Mutating a nanobody against Gamasina acylphosphatase

The target was acylphosphatase from Gamasina: MSRCFAKLWISALVVLSTTLWWNLDHLLDLDAMTLRACSFEVFGLVQGVFFRKYTQQEAVKLGVVGWIRNTARGTVEGEIQGPEDNYGDMKRWLETKGSPQSEIAKAIFSDERTIDKRDFESFDIRRTR

The starting nanobody, numbered sequentially like the target, was: EVQLQASGGGLVQAGGSLRLSCAASGRTFDLLFMAWFRQAPGKEREFVTAIRLPGGYASYTDSVKGRFTISRDNAKNTVYLEMNSLKPEDTAVYYCATVLAGTEVDLRSPSSWAYWGQGTQVTVSS

Structure prediction before any mutation:
């Protein structure tokens, strides 16, 4: 009697652990396909040097949607949304590269979140605010 | 509508220093950049440096980095070029230029700039 119960417990543990592992794998795969969003502001020599145009071009290249505009204080601001890998690439571009004649002092990202669907159909340049 | 007055040029020995001034007058409240260009005899006018007037960020051509400094006077409407460690190849007529807010400008292209001052001669003897 005791040997039959031991085999049942070992089988249940194997099923439970493989189920947990399968769920962990799917969670990691879903995370890689997850849509991410944030707001951003970029400081430095970023106005009057085609920064918004080059940002739009990079966003189209990466499949990132959102918007960008100049601010009265001499910065650029906006929102980006896209798949996690491309979203990450877009953030790095905003932090370190910018347009050829820009000089980025810093970038601030805020309201970083996971979203269910894109809120924009394209990446648009908006009027100065 | 905007007038620019460049001054402060002269003759200096190699290794010496000069300070150029560019005073703006007229409709000056929405200027975006002030720049310095230079033109040596027989050459095209070339970009030296620019400062963005809101925020004070500057860009320099590679050959002057670490030697030249562009700055803005707190009294406003005047920009300076402090030139140190001058070399004979810095000999040129120096021009200041500006553009209004709301423009996109190729900093290195003379044709992107809307208003120009008279030149001031800088001569560096060896």

All structures and binding outcomes described here were predicted by a computer model, and none was measured.

The first trial made the mutation E104Q in CDR3 of the nanobody, and predicted binding was far weaker. E104 had rested against target G48 and F50, accepted hydrogen bonds from the backbone of V49 and F50, and formed a salt bridge with R52 in a target helix. With glutamine, the model could not place the nanobody reliably. Glutamine is close to glutamate in size but has no charge, which suggests that this loop backbone and the neighboring arginine favored an anion. The starting design remained the parent sequence, the one on which the next mutations were made.

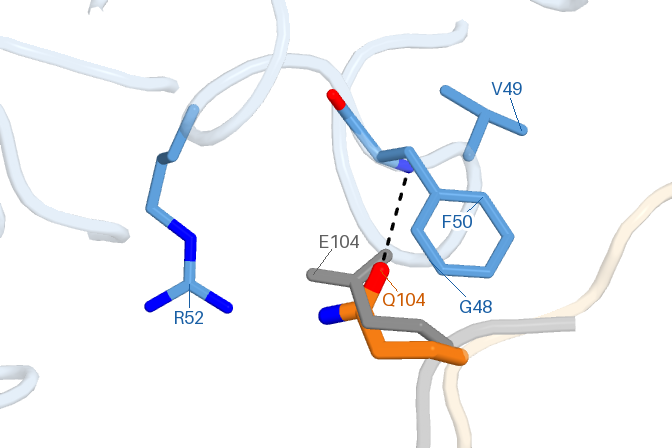
Binder mutation E104Q, with the old side chain in gray, the new one in orange, and target G48, V49, F50 and R52 in blue. Throughout, dashed lines are the polar contacts of just the one model drawn; a bond that most other predictions lack is treated as absent in the text.

Trial 2, F33Y/Y57R/V105T, changed a residue in each CDR and was predicted to bind much more weakly. In the parent sequence, F33 lay against target L45, G48 and V49, while Y57 covered target G44, L45 and A105. Binder V105 shared a main-chain hydrogen bond with target G48. All three mutations added polarity near a largely nonpolar surface, which may have been the difficulty, but there was no dependable structure of the variant and no single mutation could be blamed. They were discarded.

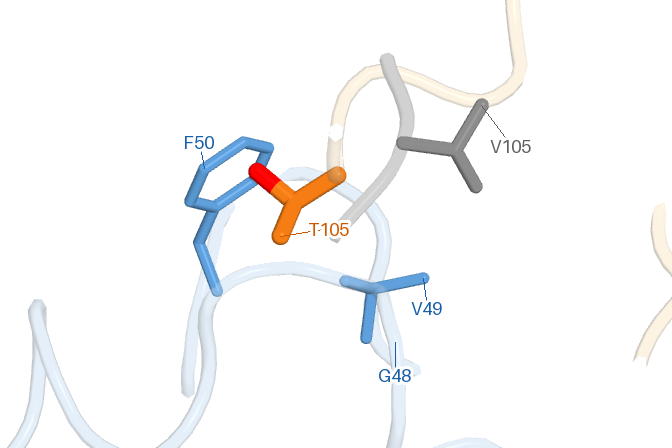
Binder mutation V105T, with the variant laid onto the parent's pose, beside target G48, V49 and F50.

Trial 3 combined F33L in CDR1 with A101S in CDR3, and the variant was predicted to bind much more tightly. The smaller leucine kept the contact with target L45 but gave up those with G48 and V49. Binder position 101 had no lasting contact as either alanine or serine. Elsewhere, binder L32 now met target Q47, binder S59 met target E103, and binder E104 gained a hydrogen bond to the backbone of target G48. Removing the bulky ring may have let the surrounding loops settle closer, although neither mutation was tried alone. Both entered the parent sequence.

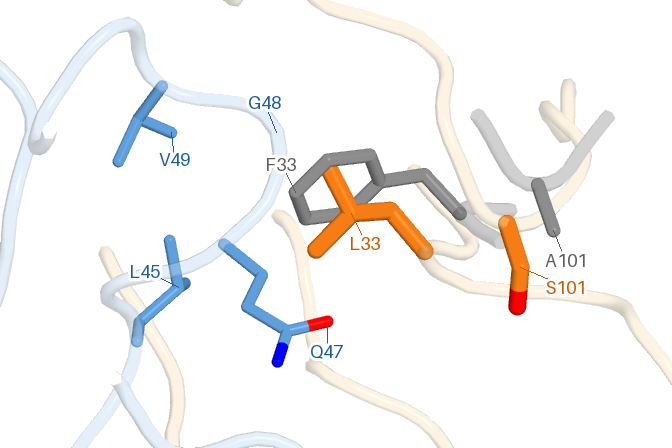
Binder mutations F33L/A101S, with target L45, Q47, G48 and V49.

In trial 4, E104I/D106L/L107T made the nanobody far less likely to bind, by the model. Isoleucine could supply neither the salt bridge nor the side-chain hydrogen bonds of E104, and leucine could not replace the hydrogen bond from D106 to target Q101. Threonine offered less nonpolar surface than L107, which had leaned on target V49 and Q101. No convincing bound arrangement emerged. Given the first trial, losing the charge at position 104 might have been enough, so the cost of the other two mutations was unknown. None was kept.

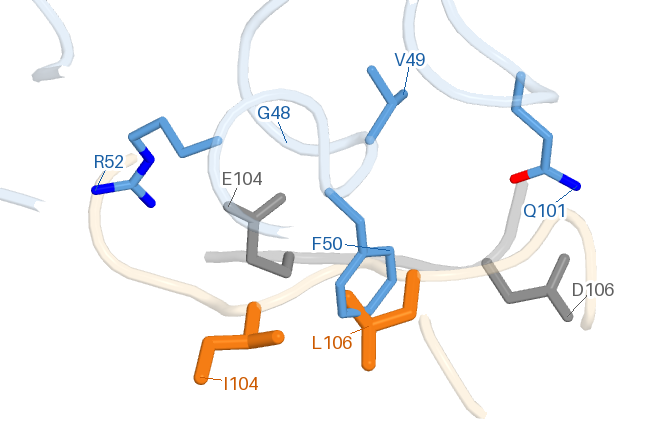
Binder mutations E104I/D106L, superimposed on the parent's pose, with target G48, V49, F50, R52 and Q101.

Trial 5 introduced V105D alone, a mutation expected to hurt greatly. Binder V105 had bonded to target G48 through its backbone, which aspartate could in principle also do, yet the model found no trustworthy complex. That contact therefore did not explain the result. Perhaps the branched valine helped hold CDR3 in shape, or another acid between binder E104 and D106 crowded too much negative charge together. Valine stayed.

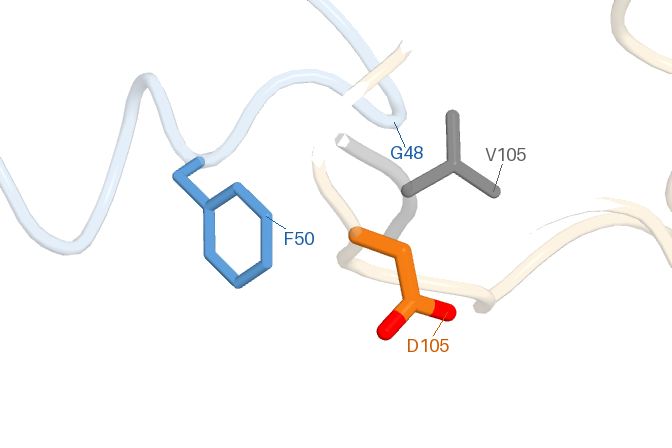
Binder mutation V105D, overlaid on the parent's pose, near target G48 and F50.

Predicted binding was also much weaker in trial 6, with A58G/L107N. N107 retained the backbone hydrogen bond and the packing with target Q101 but no longer reached V49, and neighboring binder D106 lost its own bond to Q101. Position 58 in CDR2 only grazed the target before and after. The loss of a hydrophobic contact between leucine and valine was a plausible cause, although glycine could also have loosened CDR2. The parent sequence was unchanged.

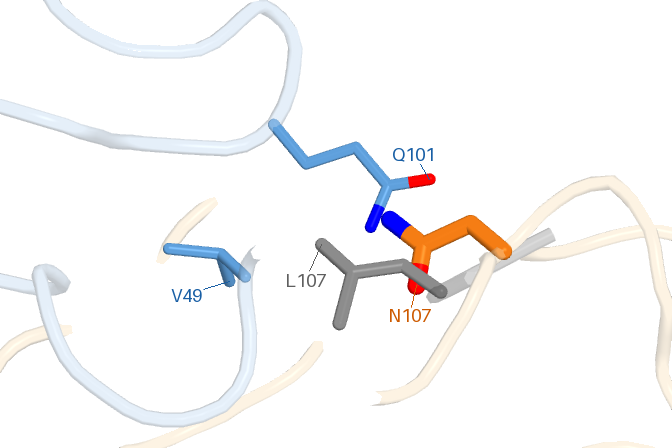
Binder mutation L107N, with target V49 and Q101.

Trial 7 made R52N in the nanobody's CDR2, and the result was expected to be a much stronger binder. The arginine had touched target G74 and donated hydrogen bonds to the backbone of G44 and G74. Asparagine gave these up and lay against target L45, while binder P54 came to rest on target R73 and G74. A long cationic side chain may have held CDR2 away from this loop, which has an arginine of its own. Hydrogen bonds do not always repay the cost of burying a charge. R52N was carried forward.

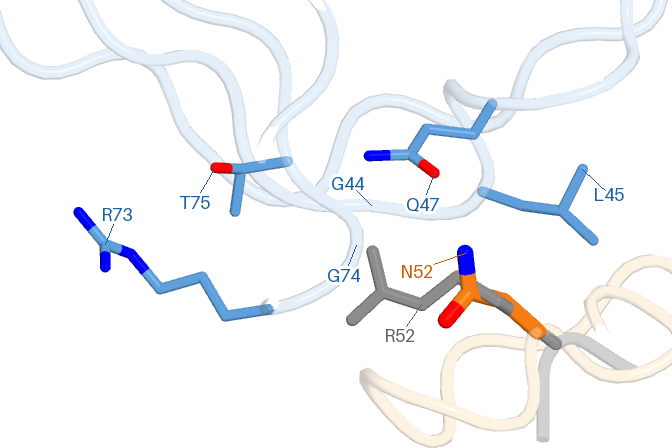
Binder mutation R52N, with target G44, L45, Q47, R73, G74 and T75.

With E104W in trial 8, the nanobody was predicted to bind far more weakly. Tryptophan still contacted target G48 and F50, but the hydrogen bonds to the loop backbone and the salt bridge to target R52 were gone. Binder L33 also lost a contact with G48 that it made in the current parent sequence. A new hydrogen bond from binder N52 to target G74 and a contact between binder Y57 and target F43 did not compensate. Aromatic bulk was apparently no substitute for a carboxylate, and the mutation was dropped.

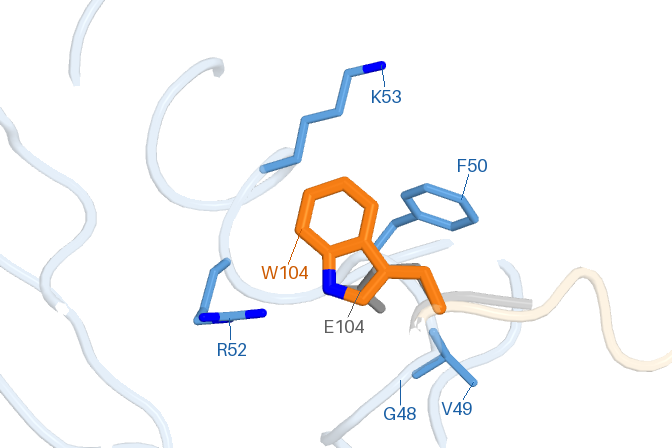
Binder mutation E104W, with target G48, V49, F50, R52 and K53.

Trial 9, N52L/P54I/S112N, left predicted binding about the same. L52 kept the contact with target L45 and added G74, while I54 sat on target R73 and G74 as proline had. Binder position 112 made no stable contact in either form. This part of CDR2 seemed to tolerate aliphatic side chains, though opposing effects could have canceled. The parent sequence was retained.

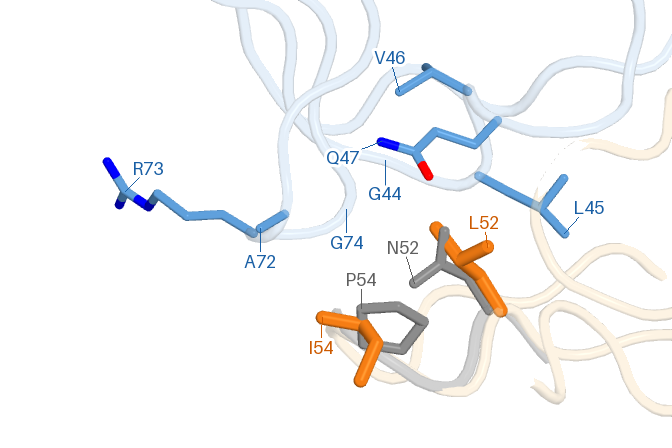
Binder mutations N52L/P54I, with target G44, L45, V46, Q47, A72, R73 and G74.

Trial 10 tested L107R, which was expected to hurt. Arginine kept the backbone hydrogen bond and packing with target Q101, added a bond to that residue's main chain, and formed a salt bridge with target E103. However, it lost target V49, binder L33 came away from target L45 and G48, and binder N52 also left L45. As with asparagine in trial 6, a polar residue here went with a loss of hydrophobic packing, which the new polar contacts apparently could not offset. Leucine was kept.

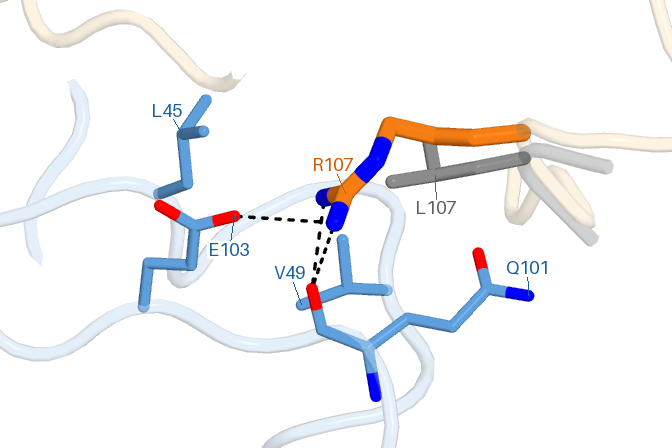
Binder mutation L107R, with target L45, V49, Q101 and E103.

The CDR2 pair G55K/A58Y, in trial 11, was expected to give a much weaker binder. K55 pressed against target R73, bringing like charges together, while Y58 remained as peripheral as alanine had been. Binder Y57 gained target F43, but binder L33 and N52 both lost target L45, and binder P54 lost R73. The larger side chains may have displaced CDR2, though their separate effects were unknown. Neither was adopted.

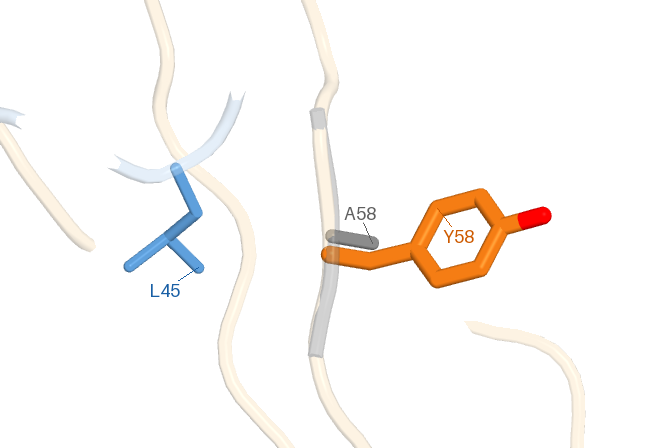
Binder mutation A58Y, with target L45.

In trial 12, Y57N made little difference to predicted binding. Asparagine still lay against target G44 and L45 but fell short of target A105, and binder N52 gained a hydrogen bond to the backbone of target G74. Either the aromatic ring contributed little or the new bond made up for it. The parent sequence kept its tyrosine.

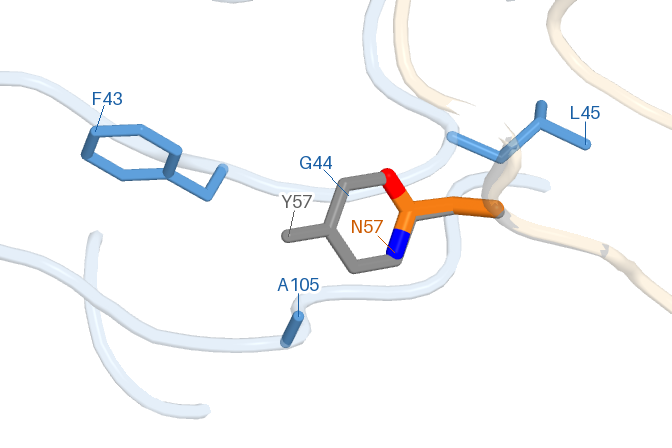
Binder mutation Y57N, with target F43, G44, L45 and A105.

Trial 13 placed T103Y in CDR3, and the variant was about as likely to bind as before, by the model. Threonine and tyrosine each merely brushed target G48, so the added ring apparently found no useful surface. The mutation was not carried forward.

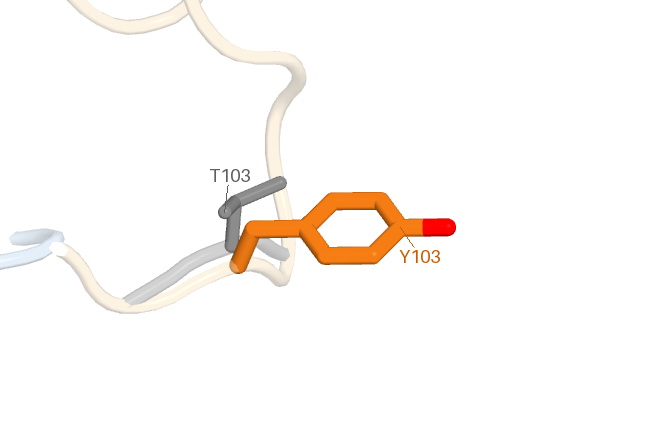
Binder mutation T103Y, with no target residue near enough to be drawn.

Trial 14, L32Y/D106H/R108S, was predicted to bind more weakly. Y32 kept the contact with target Q47 and extended to G48, and binder position 108 stayed at the fringe of target Q101. H106 lay against target F50 in place of the hydrogen bond that aspartate had made to Q101. Binder Y57 gained target F43, while binder N52 lost target L45. The missing hydrogen bond and L45 contact were possible causes, but the three mutations could not be separated. All were set aside.

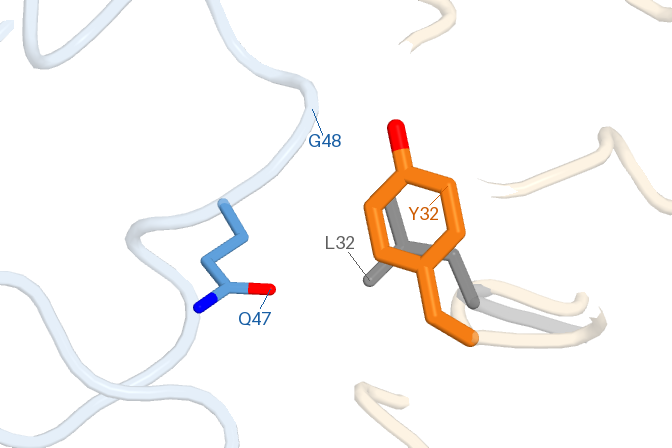
Binder mutation L32Y, with target Q47 and G48.

For G55Y in trial 15, predicted binding was weaker. Glycine had scarcely reached target R73, whereas tyrosine spread over F43, R73 and T75. Meanwhile, binder L33 lost target G48. Together with trial 11, this suggested that the CDR2 turn benefited from the small size or backbone freedom of glycine more than from added contact. Glycine remained in the parent sequence.

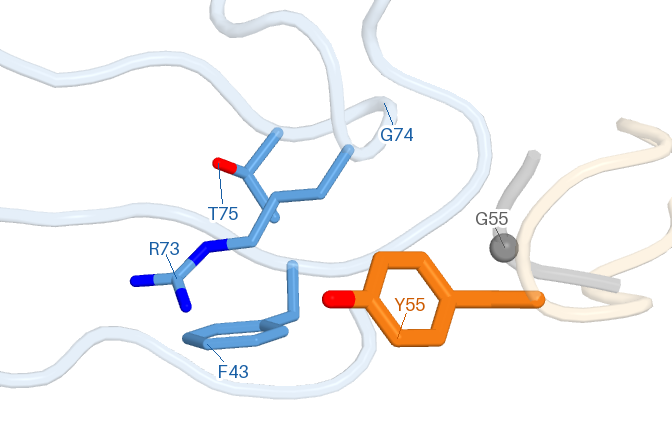
Binder mutation G55Y, with target F43, R73, G74 and T75.

Trial 16 brought together N52L/E104D/S109A, and the variant was predicted to bind more tightly. Binder L52 reached target Q47 and G74 as well as L45, although binder L33 lost L45. The shorter D104 gave up the hydrogen bond to target G48 but preserved those to the backbone of V49 and F50, the packing on G48 and F50, and the salt bridge with target R52. Binder position 109 had no persistent contact before or after. Unlike the earlier replacements of E104, aspartate kept the charge, which probably explains why it was tolerated. The gain could not be assigned to one mutation, especially as N52L had also been part of a neutral combination in trial 9. All three were kept.

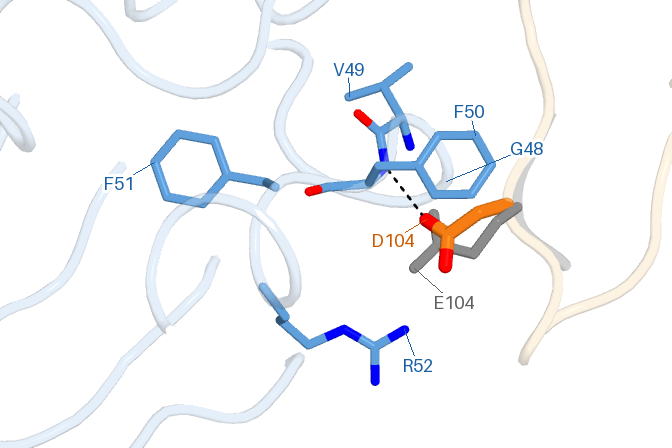
Binder mutation E104D, with target G48, V49, F50, F51 and R52.

This variant was the best design overall and was predicted to bind far more tightly than the starting nanobody, with a confidently modeled interface. It carried F33L/R52L/A101S/E104D/S109A, and its sequence was: EVQLQASGGGLVQAGGSLRLSCAASGRTFDLLLMAWFRQAPGKEREFVTAILLPGGYASYTDSVKGRFTISRDNAKNTVYLEMNSLKPEDTAVYYCATVLSGTDVDLRAPSSWAYWGQGTQVTVSS

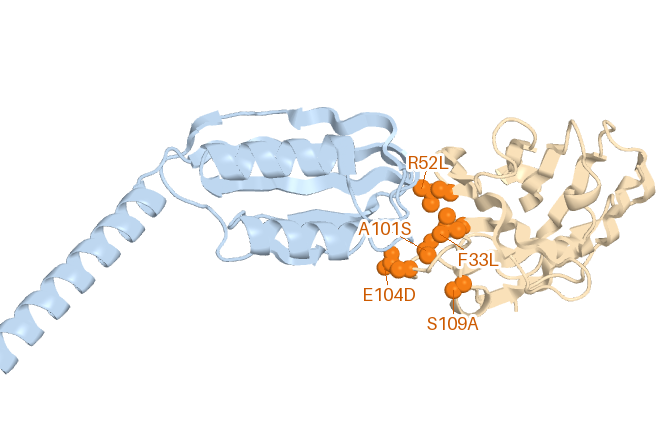
The final complex, with the target in pale blue, the binder in pale orange and the side chains that differ from the start as orange spheres.

Against this target, the predictions most clearly favored an acidic residue at binder position 104, where glutamate or aspartate could meet the backbone of target V49 and F50 and pair with target R52. Alongside it in CDR3, they favored valine at 105, with its backbone bonded to target G48, and a hydrophobic leucine at 107 against target V49 and Q101. Aspartate at 106, hydrogen bonded to Q101, also seemed worth keeping, though it was only ever replaced in combinations.

In CDR1 and CDR2, the predictions favored uncharged side chains of moderate size around target L45, Q47, G48 and G74: leucine or asparagine at binder position 52 and, on the evidence of combined mutations, leucine at 32 and 33. Proline or isoleucine was acceptable at binder position 54, as was tyrosine or asparagine at 57, while glycine was preferred at 55. They argued against removing the charge at 104, placing aspartate at 105 or a polar residue at 107, keeping arginine at binder position 52, and adding bulk at 55, even where such choices offered extra contacts.